Target, an Hpt domain-containing protein from Cohaesibacter: MAEADGDVIDLSHLDRQTMGDVSLQVEVLKLFAQQIQGKAEGLDAGRSDLRDFAHSIKGAARGIGALRVARAAEALEQCEGDAAALIEALKQEMRLAVVEVETILAARGAGV

Starting antibody Fv, numbered sequentially along its heavy (H:) and light (L:) chains: VH: EVQLVESGGGLVKPGGSLKLSCAASGFTFSKFSMSWVRQTPEKRLEWVAMIMAPKDKGYYPDSVKGRFTISRDNAKNTLYLQMSSLRSEDTAMYYCARSDIEYYFDYWGQGTLVTVSS VL: DIQMTQSPASQSASLGESVTITCLASQTIDIELAWYQQKPGKSPQLLIYAADDLADGVPSRFSGSGSGTKFSFKISSLQAEDFVSYYCQQYYDSPFTFGGGTKLEIK

Computed backbone of the complex, before any changes:
């Protein structure tokens, strides 16, 4: 395994993706938090599209620098068997990412 | 199906101006980032403008900054590139291209040719 | 700016052979690299993103690998339609830059 942990949100990645535009960073972070909360609510072992759903979470997370979420989603995407533990690990990373986004937004005076 | 169709290319003298259009269909236009990518006669590909989905702000490389302006009309599903102070080096096929969160281009139009020549 | 050095600029091969094309980045781009195919007179078409993920509908004879600064693109069992041009592109940091291209020619 490369690294198992890292920053919940890679801020240098986010800065590159948003061209150093702080107001764009705020908007992208808000959209990500909403999207991840919605996807976490729909994430369960009974989904017929679980692999594709995990893939979509991975893509969204890579885009904003939530690389821990992306790795957990990739593990779920590649799972061949009982996914229950991987789903719970992914949900935990998604919750941590939402909290970190809210912390970053609050520090910038842009909280909900 | 996603379709991107460019128009507005032509012959223009150095120092002139030209406005390109790209008609988009088959997807929710306002949710995607859009770019202009050009291909020179030497077949080099160069990204020249991007307009991002959450905010309609344009981004440019130094080679065209201050001369090109990207914009979009989400009601008309149309992307624009206003080019001014054109130089012979701006001669290229100009493609409209789509991206989502990451900036690789999953769909391209067929291009419109811009020739800058005396 | 991140420079992408693509090699070779041209390559000859026969039907059924395999070829490998290389892109070198002037600094790390992690896995944020895409590969495109361009047929004569047509626009580029996405084949691979994230270094090794195939775009929808792309045949499995195409593959990619690499991370950091060195990336490879491979075509196994070459078909007649594969003898066209290929480009890599980094999307790690703006300006988003392309390799110089590789023209694949039938021997």
């Amino acid at each position: 395994m490369a690294e198992a942990d890292g920053d919940v949100i890679d801020l240098s990645h986010l800065d590159r993706q948003t061209m150093g535009d702080v107001s764009l960073q705020v908007e992208v972070l808000k959209l990500f938090a909403q999207q991840i909360q919605g996807k976490a609510e729909g994430l369960d072992a009974g989904r017929s599209d679980l692999r594709d759903f995990a893939h979509s979470i991975k893509g969204a997370a890579r885009g904003i620098g939530a690389l821990r979420v992306a790795r957990a989603a990739e593990a779920l995407e590649q799972c061949e068997g009982d996914a229950a533990a991987l789903i719970e690990a992914l949900k935990q990373e998604m919750r941590l990412a939402v909290v970190e986004v809210e912390t970053i937004l609050a520090a910038r005076g842009a909280g909900v | 199906e996603v379709q991107l169709v460019e128009s507005g290319g032509g012959l223009v003298k150095p120092g002139g101006s030209l406005k390109l259009s790209c008609a988009a269909s088959g997807f929710t236009f306002s949710k995607f980032s859009m770019s202009w990518v050009r291909q020179t006669p030497e077949k080099r590909l160069e990204w020249v403008a991007m307009i991002m989905a959450p905010k309609d702000k344009g981004y440019y490389p130094d080679s065209v900054k201050g001369r090109f302006t990207i914009s979009r009309d989400n009601a008309k599903n149309t992307l624009y590139l206003q080019m001014s102070s054109l130089r012979s080096e701006d001669t290229a096929m100009y493609y409209c291209a789509r991206s989502d969160i990451e900036y690789y281009f999953d769909y391209w139009g067929q291009g419109t040719l811009v020739t800058v020549s005396s | 700016d991140i420079q992408m050095t693509q090699s070779p600029a041209s390559q000859s091969a026969s039907l059924g052979e395999s070829v490998t094309i290389t892109c070198l980045a002037s600094q790390t781009i992690d896995i944020e690299l895409a590969w495109y195919q361009q047929k004569p007179g047509k626009s580029p078409q996405l084949l691979i993103y994230a270094a090794d993920d195939l775009a929808d509908g792309v045949p499995s004879r195409f593959s990619g690998s690499g991370s950091g600064t060195k990336f490879s693109f491979k075509i196994s069992s070459l078909q007649a339609e594969d003898f066209v041009s290929y480009y890599c592109q980094q999307y790690y940091d703006s300006p988003f830059t392309f390799g110089g291209g590789t023209k694949l020619e039938i021997k």

All structures and binding effects described here are computed predictions, not measurements.

## Candidate 1

Is H:I101T + H:Y103M + L:I31L favourable or unfavourable for binding?

Result: Neither; it is predicted to be neutral, so the start remains the current lead. In CDR-H3, H:Thr101 hydrogen-bonds to the target's Gly59 backbone, replacing isoleucine's contacts with Gln17, Ala60 and Gly63. H:Met103 loses a hydrogen bond to target Gln17 while L:Tyr91 gains one, so the exchanges may cancel. L:Leu31 makes no lasting contact.

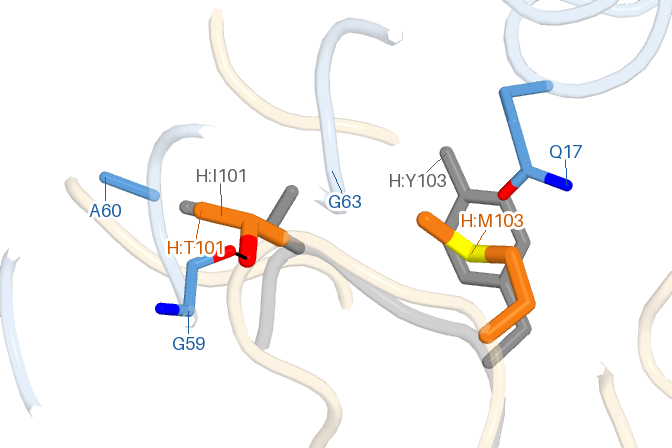
H:I101T + H:Y103M near target Gln17 and Gly59, with old side chains gray, new ones orange and target residues blue. These views use one predicted model apiece and draw its polar contacts as dashes; the text counts only contacts that most of the models share.

## Candidate 2

Would you expect H:E102Q + L:D93E + L:S94T to help engage the target?

Result: No, modelled engagement seems unaffected, and the lead stands. H:Gln102 still lies against target Arg62 and adds a hydrogen bond to the Gly59 backbone, suggesting that charge is dispensable here. The conservative CDR-L3 mutations keep their contacts with target Arg16 and Met19.

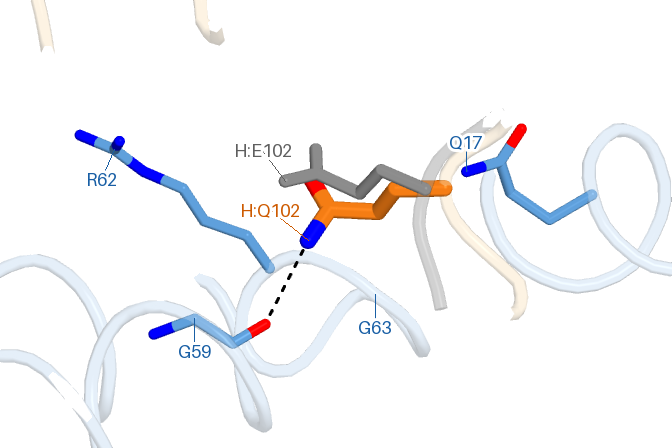
H:E102Q beside target Gly59, Arg62 and Gly63.

## Candidate 3

Is binding enhanced by H:P54I + L:D93S?

Result: No, predicted binding is essentially unaltered, and neither mutation is kept. In CDR-H2, H:Ile54 adds target Glu27 and Val28 to proline's contacts with Leu24 and Leu31. The smaller L:Ser93 only grazes target Arg16, possibly offsetting that gain.

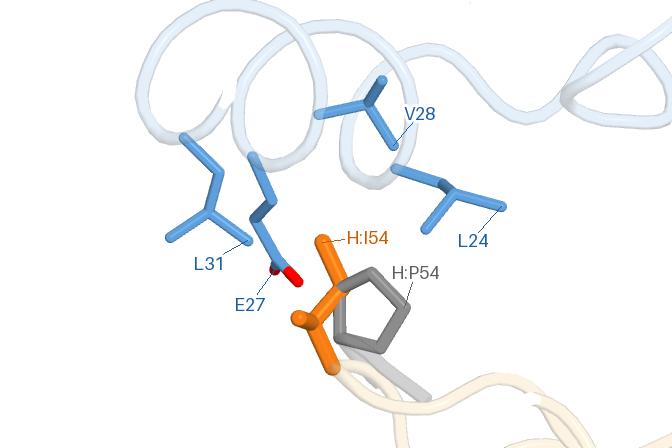
H:P54I with target Leu24, Glu27, Val28 and Leu31.

## Candidate 4

Is there any binding penalty from H:K57R + H:Y59I?

Result: None is predicted, and no bonus either; the lead stays. H:Ile59 still touches target Met19 but lacks the hydroxyl to bond with Asp21. H:Arg57 may compensate, keeping the salt bridge to target Asp21 and adding a hydrogen bond to the Met19 backbone.

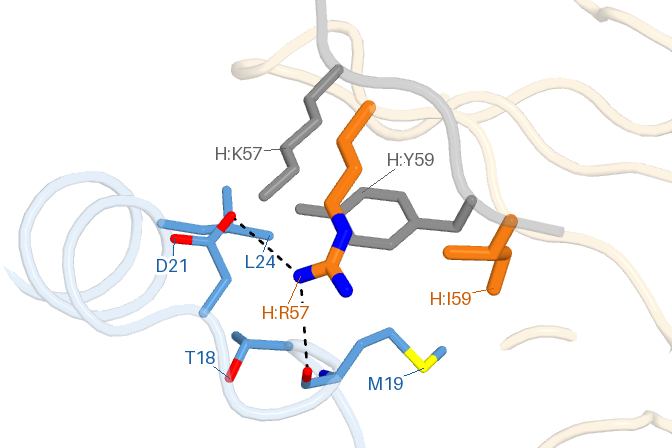
H:K57R + H:Y59I near target Met19 and Asp21.

## Candidate 5

How would you describe the impact of H:I101V + L:D30F + L:F96Y on binding?

Result: Positive, by prediction, and this becomes the current lead. In CDR-L1, L:Phe30 reaches target Leu67, where aspartate has no stable contact. H:Val101 keeps the backbone hydrogen bond to target Gln17, and L:Tyr96 stays against Met19. The new hydrophobic contact is a plausible cause, though it is not tested alone.

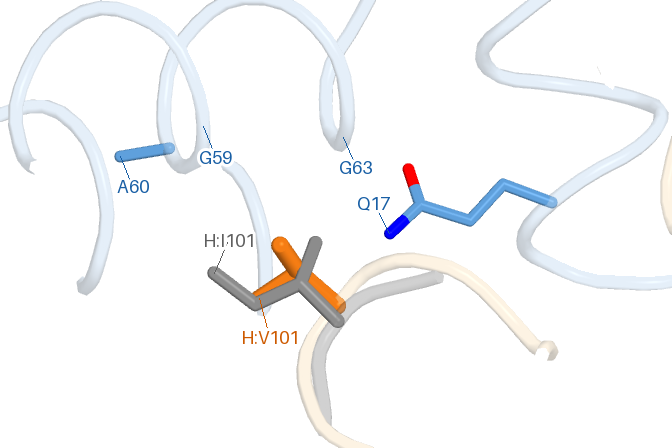
H:I101V among target Gln17, Gly59, Ala60 and Gly63.

## Candidate 6

Is the effect of H:Y59L + L:I31V on affinity positive, negative or null?

Result: Strongly negative in the prediction, so both are discarded. In the lead, H:Tyr59 touches target Met19 and Leu24 and hydrogen-bonds to Asp21, while L:Ile31 only brushes Arg62. The candidate cannot be placed reliably on the target. Losing tyrosine is an incomplete explanation, since isoleucine is tolerated here alongside H:K57R.

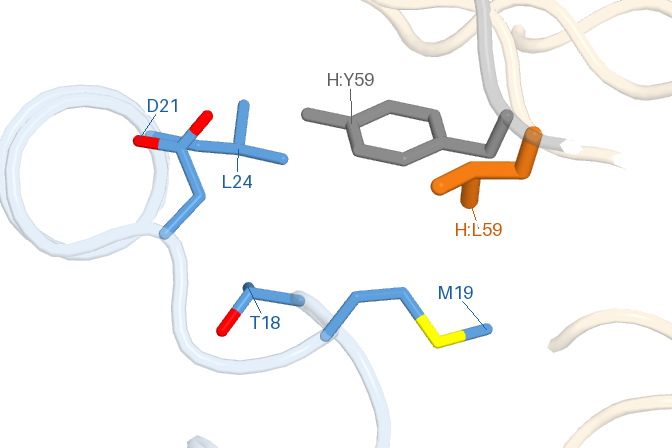
H:Y59L near target Met19, Asp21 and Leu24.

## Candidate 7

Is H:K55N + H:E102D + L:D93E favourable or unfavourable for binding?

Result: Very unfavourable, as computed; the lead holds. H:Asn55 loses lysine's hydrogen bond to target Ser23, the shorter H:Asp102 leaves Arg62 for Gln17, and L:Glu93 scarcely reaches Arg16. The bonds from L:Tyr49 to target His55 and L:Asp53 to Lys58 also disappear, so the shortened side chains may unsettle the wider interface.

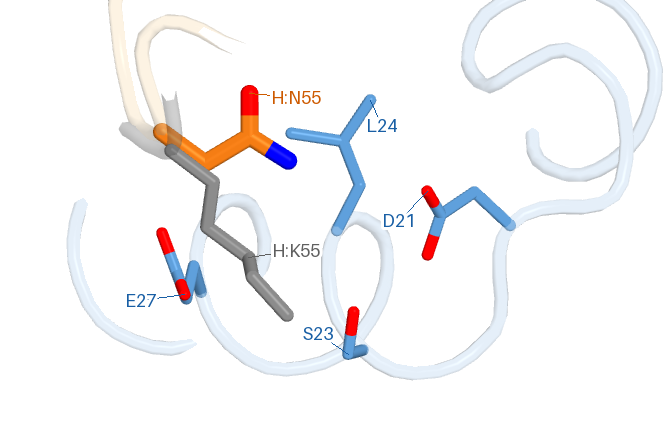
H:K55N beside target Ser23, Leu24 and Glu27.

## Candidate 8

Would you expect H:E102S + L:D53Y + L:Y96M to help engage the target?

Result: No, it is expected to hinder engagement severely and is dropped. No trustworthy bound structure emerges. In the lead, L:Asp53 of CDR-L2 forms salt bridges with target Lys58 and Arg62, H:Glu102 touches Arg62, and L:Tyr96 touches Met19. Removing both acids from this basic patch may be the main cost.

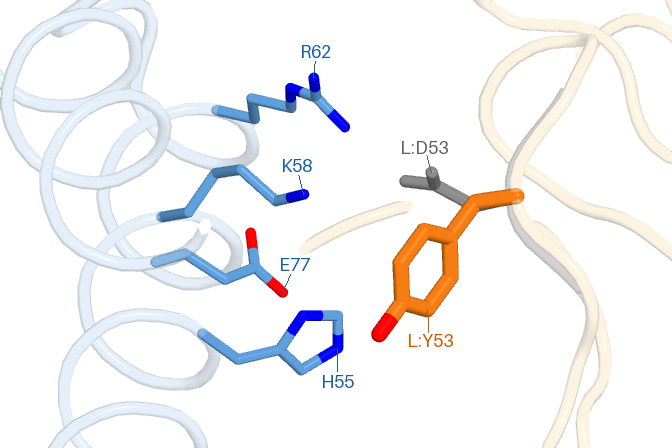
L:D53Y laid onto the lead's pose near target Lys58 and Arg62.

## Candidate 9

Is binding enhanced by H:S99V + H:Y104F?

Result: Yes, predicted binding is enhanced, making this the current lead. Neither CDR-H3 position has a steady target contact before or after, so the effect may come through loop shape. H:Glu102 gains a salt bridge to target Arg62, and both it and H:Val101 now meet Gly59, although H:Val101 releases Gln17 and Gly63.

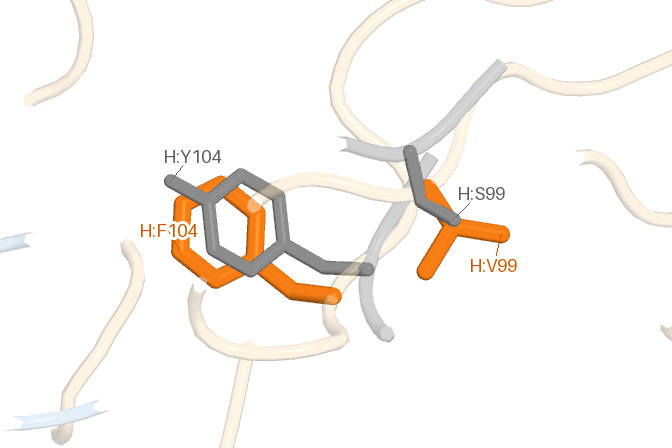
H:S99V + H:Y104F, with no target residue close enough to draw.

## Candidate 10

Is there any binding penalty from H:M52H + H:P54W + L:Y49E?

Result: Yes, a large predicted penalty; the lead is unchanged. The more polar H:His52 loses target Met19, H:Trp54 keeps Leu31 but loses Glu27, and framework L:Glu49 gives up tyrosine's hydrogen bond to His55. Any of these losses could contribute.

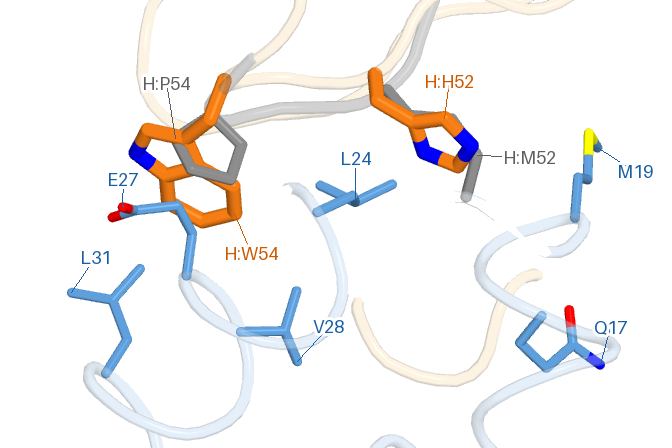
H:M52H + H:P54W near target Met19, Leu24 and Leu31.

## Candidate 11

How would you describe the impact of H:P54Y + H:Y103L on binding?

Result: Negative, as modelled, and neither is retained. H:Tyr54 trades target Glu27 for Leu24 and Val28, while H:Leu103 loses Gly63. L:Glu32 and L:Tyr91 also lose their hydrogen bonds to target Gln17, which may outweigh the added hydrophobic contact.

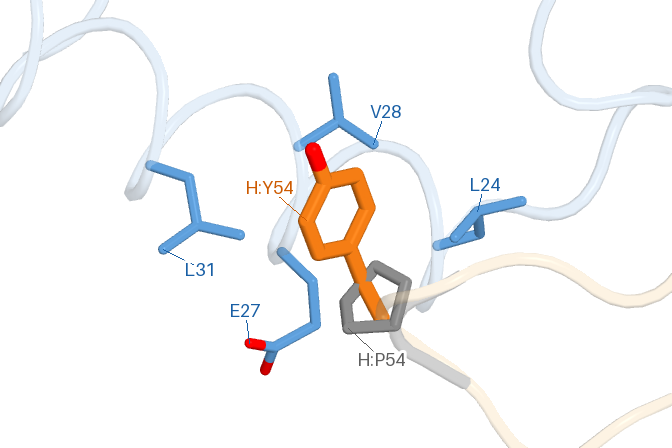
H:P54Y with target Leu24, Glu27, Val28 and Leu31.

## Candidate 12

Is the effect of H:V101N + L:E32H + L:D53Q on affinity positive, negative or null?

Result: Sharply negative, as computed, so the lead remains. H:Asn101 loosens valine's fit against target Gly59 and Ala60, and L:His32 forfeits hydrogen bonds to His13 and Gln17. Neutral L:Gln53 offers only a hydrogen bond to target Lys58 in place of the salt bridges. These losses probably accumulate.

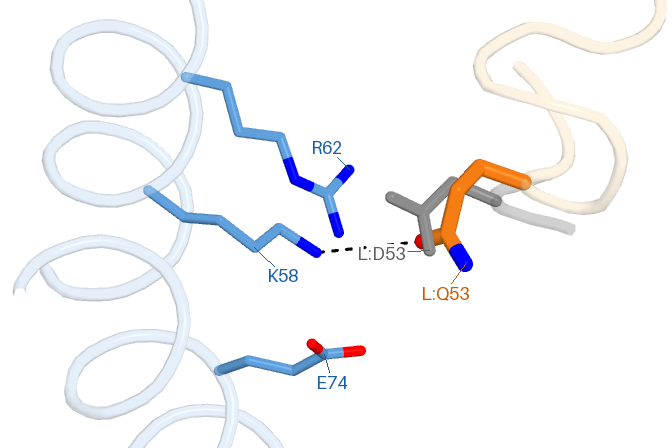
L:D53Q near target Lys58, Arg62 and Glu74.

## Candidate 13

Is H:F32Y + H:M52F + H:P54L favourable or unfavourable for binding?

Result: Favourable in the prediction, and it becomes the current lead. H:Phe52 keeps target Met19 and Leu24 while extending to Gln17 and Thr18, and H:Leu54 adds Val28 to Glu27 and Leu31. H:Tyr32 stays off the interface. Fuller hydrophobic coverage likely outweighs the lost salt bridge between H:Lys57 and target Asp21.

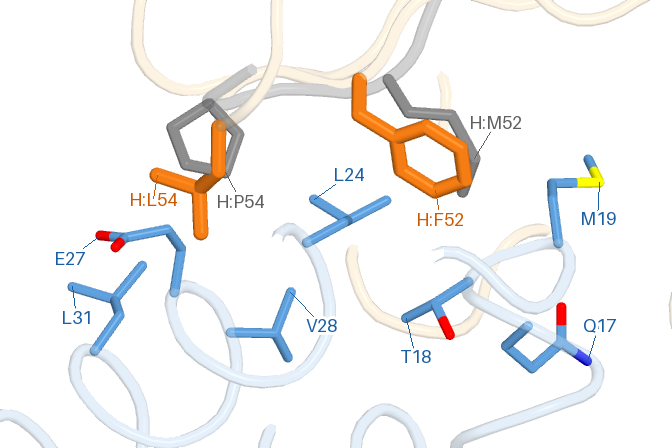
H:M52F + H:P54L with target Met19, Leu24, Val28 and Leu31.

## Candidate 14

Would you expect L:E32N + L:D53H to help engage the target?

Result: No, modelled engagement is far weaker, and the pair is set aside. The shorter L:Asn32 loses the hydrogen bonds to target His13 and Gln17. L:His53 hydrogen-bonds to target Lys58 and Arg62 but forms no salt bridges, suggesting that polarity alone may not replace these acids.

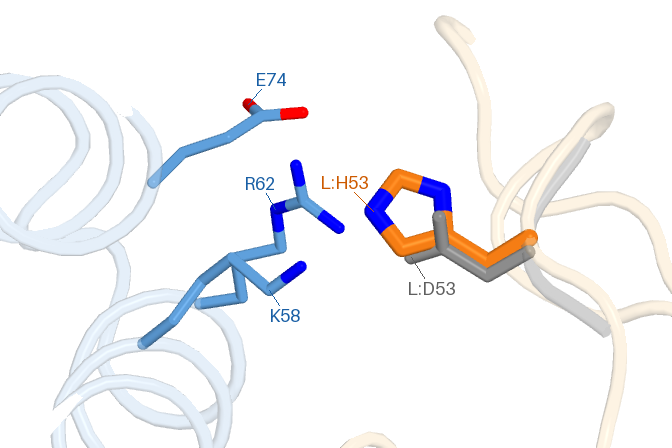
L:D53H beside target Lys58, Arg62 and Glu74.

## Candidate 15

Is binding enhanced by H:E102L + L:Y92A?

Result: No, predicted binding is greatly diminished; the lead stands. The modelled complex is too uncertain to interpret. Leucine cannot reproduce the salt bridge from H:Glu102 to target Arg62, however, and alanine removes the L:Tyr92 side chain that rests against target Arg16. Either could matter.

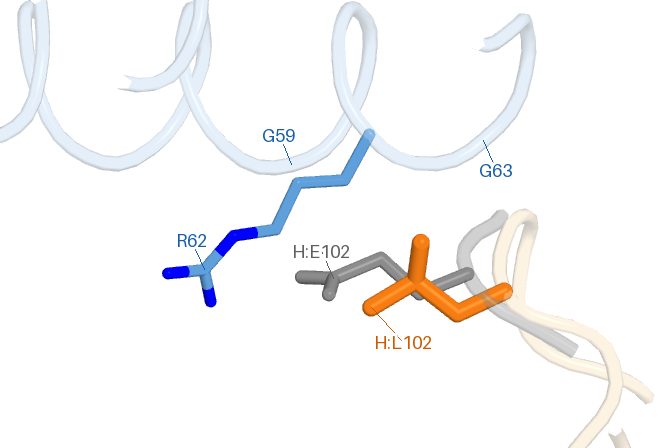
H:E102L near target Gly59, Arg62 and Gly63.

## Candidate 16

Is there any binding penalty from H:Y103F + L:Y91R + L:S94M?

Result: Yes, a heavy computed penalty, and none is adopted. L:Arg91 keeps the backbone bond to target Gln17 and L:Met94 still meets Met19, but H:Phe103 loses Gly63. L:Glu32 also loses its bonds to target His13 and Gln17, and H:Trp47 leaves Met19, perhaps because the longer CDR-L3 side chains crowd their neighbours.

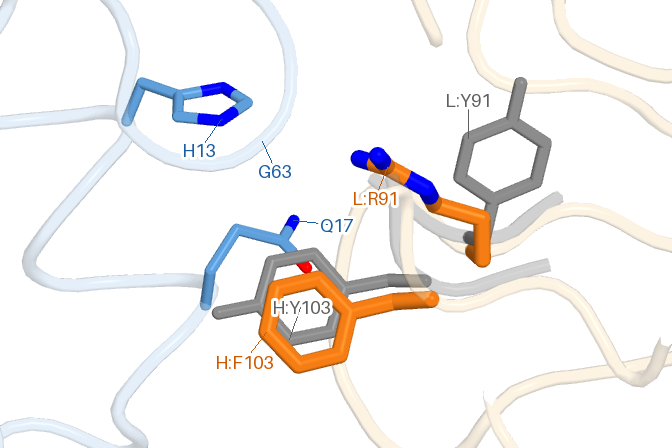
H:Y103F + L:Y91R near target His13, Gln17 and Gly63.

## What the target wants

Candidate 13 is the best design overall and is predicted to bind far better than the start. It carries H:F32Y + H:M52F + H:P54L + H:S99V + H:I101V + H:Y104F + L:D30F + L:F96Y.

Final sequence: VH: EVQLVESGGGLVKPGGSLKLSCAASGFTFSKYSMSWVRQTPEKRLEWVAMIFALKDKGYYPDSVKGRFTISRDNAKNTLYLQMSSLRSEDTAMYYCARVDVEYFFDYWGQGTLVTVSS VL: DIQMTQSPASQSASLGESVTITCLASQTIFIELAWYQQKPGKSPQLLIYAADDLADGVPSRFSGSGSGTKFSFKISSLQAEDFVSYYCQQYYDSPYTFGGGTKLEIK

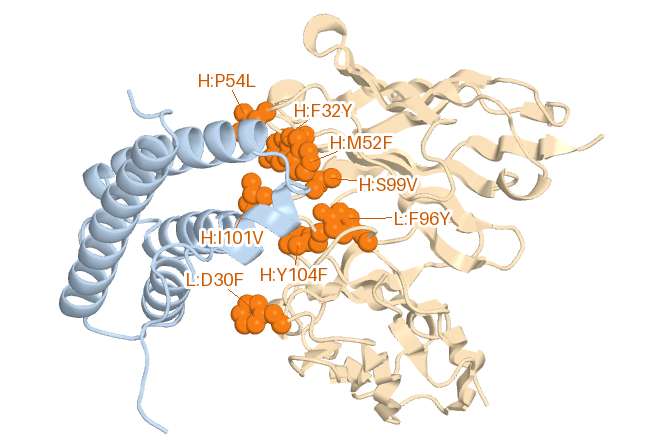
The final complex, with the target pale blue, the binder pale orange and the mutated side chains as orange spheres.

Because mutations arrive in groups, preferences at single positions are inferences. The predictions favour hydrophobic coverage of target Met19, Leu24, Val28 and Leu31 by aromatic H:Phe52 and aliphatic H:Leu54, and of target Leu67 by L:Phe30. Compact H:Val101 suits the surface at target Gly59 and Ala60, possibly supported by nonpolar H:Val99 and H:Phe104.

They also favour well-placed polar partners: acidic L:Asp53 for target Lys58 and Arg62, glutamate or glutamine at H:102 for Arg62, and L:Glu32 for His13 and Gln17. H:Tyr59, L:Tyr49 and L:Tyr92 supply hydrogen bonds to target Asp21, His55 and Arg16, respectively.

The predictions argue against neutralising L:Asp53, putting a shorter or hydrophobic side chain at H:102, placing a large aromatic at H:54, and disturbing the hydrogen bonds of L:Glu32.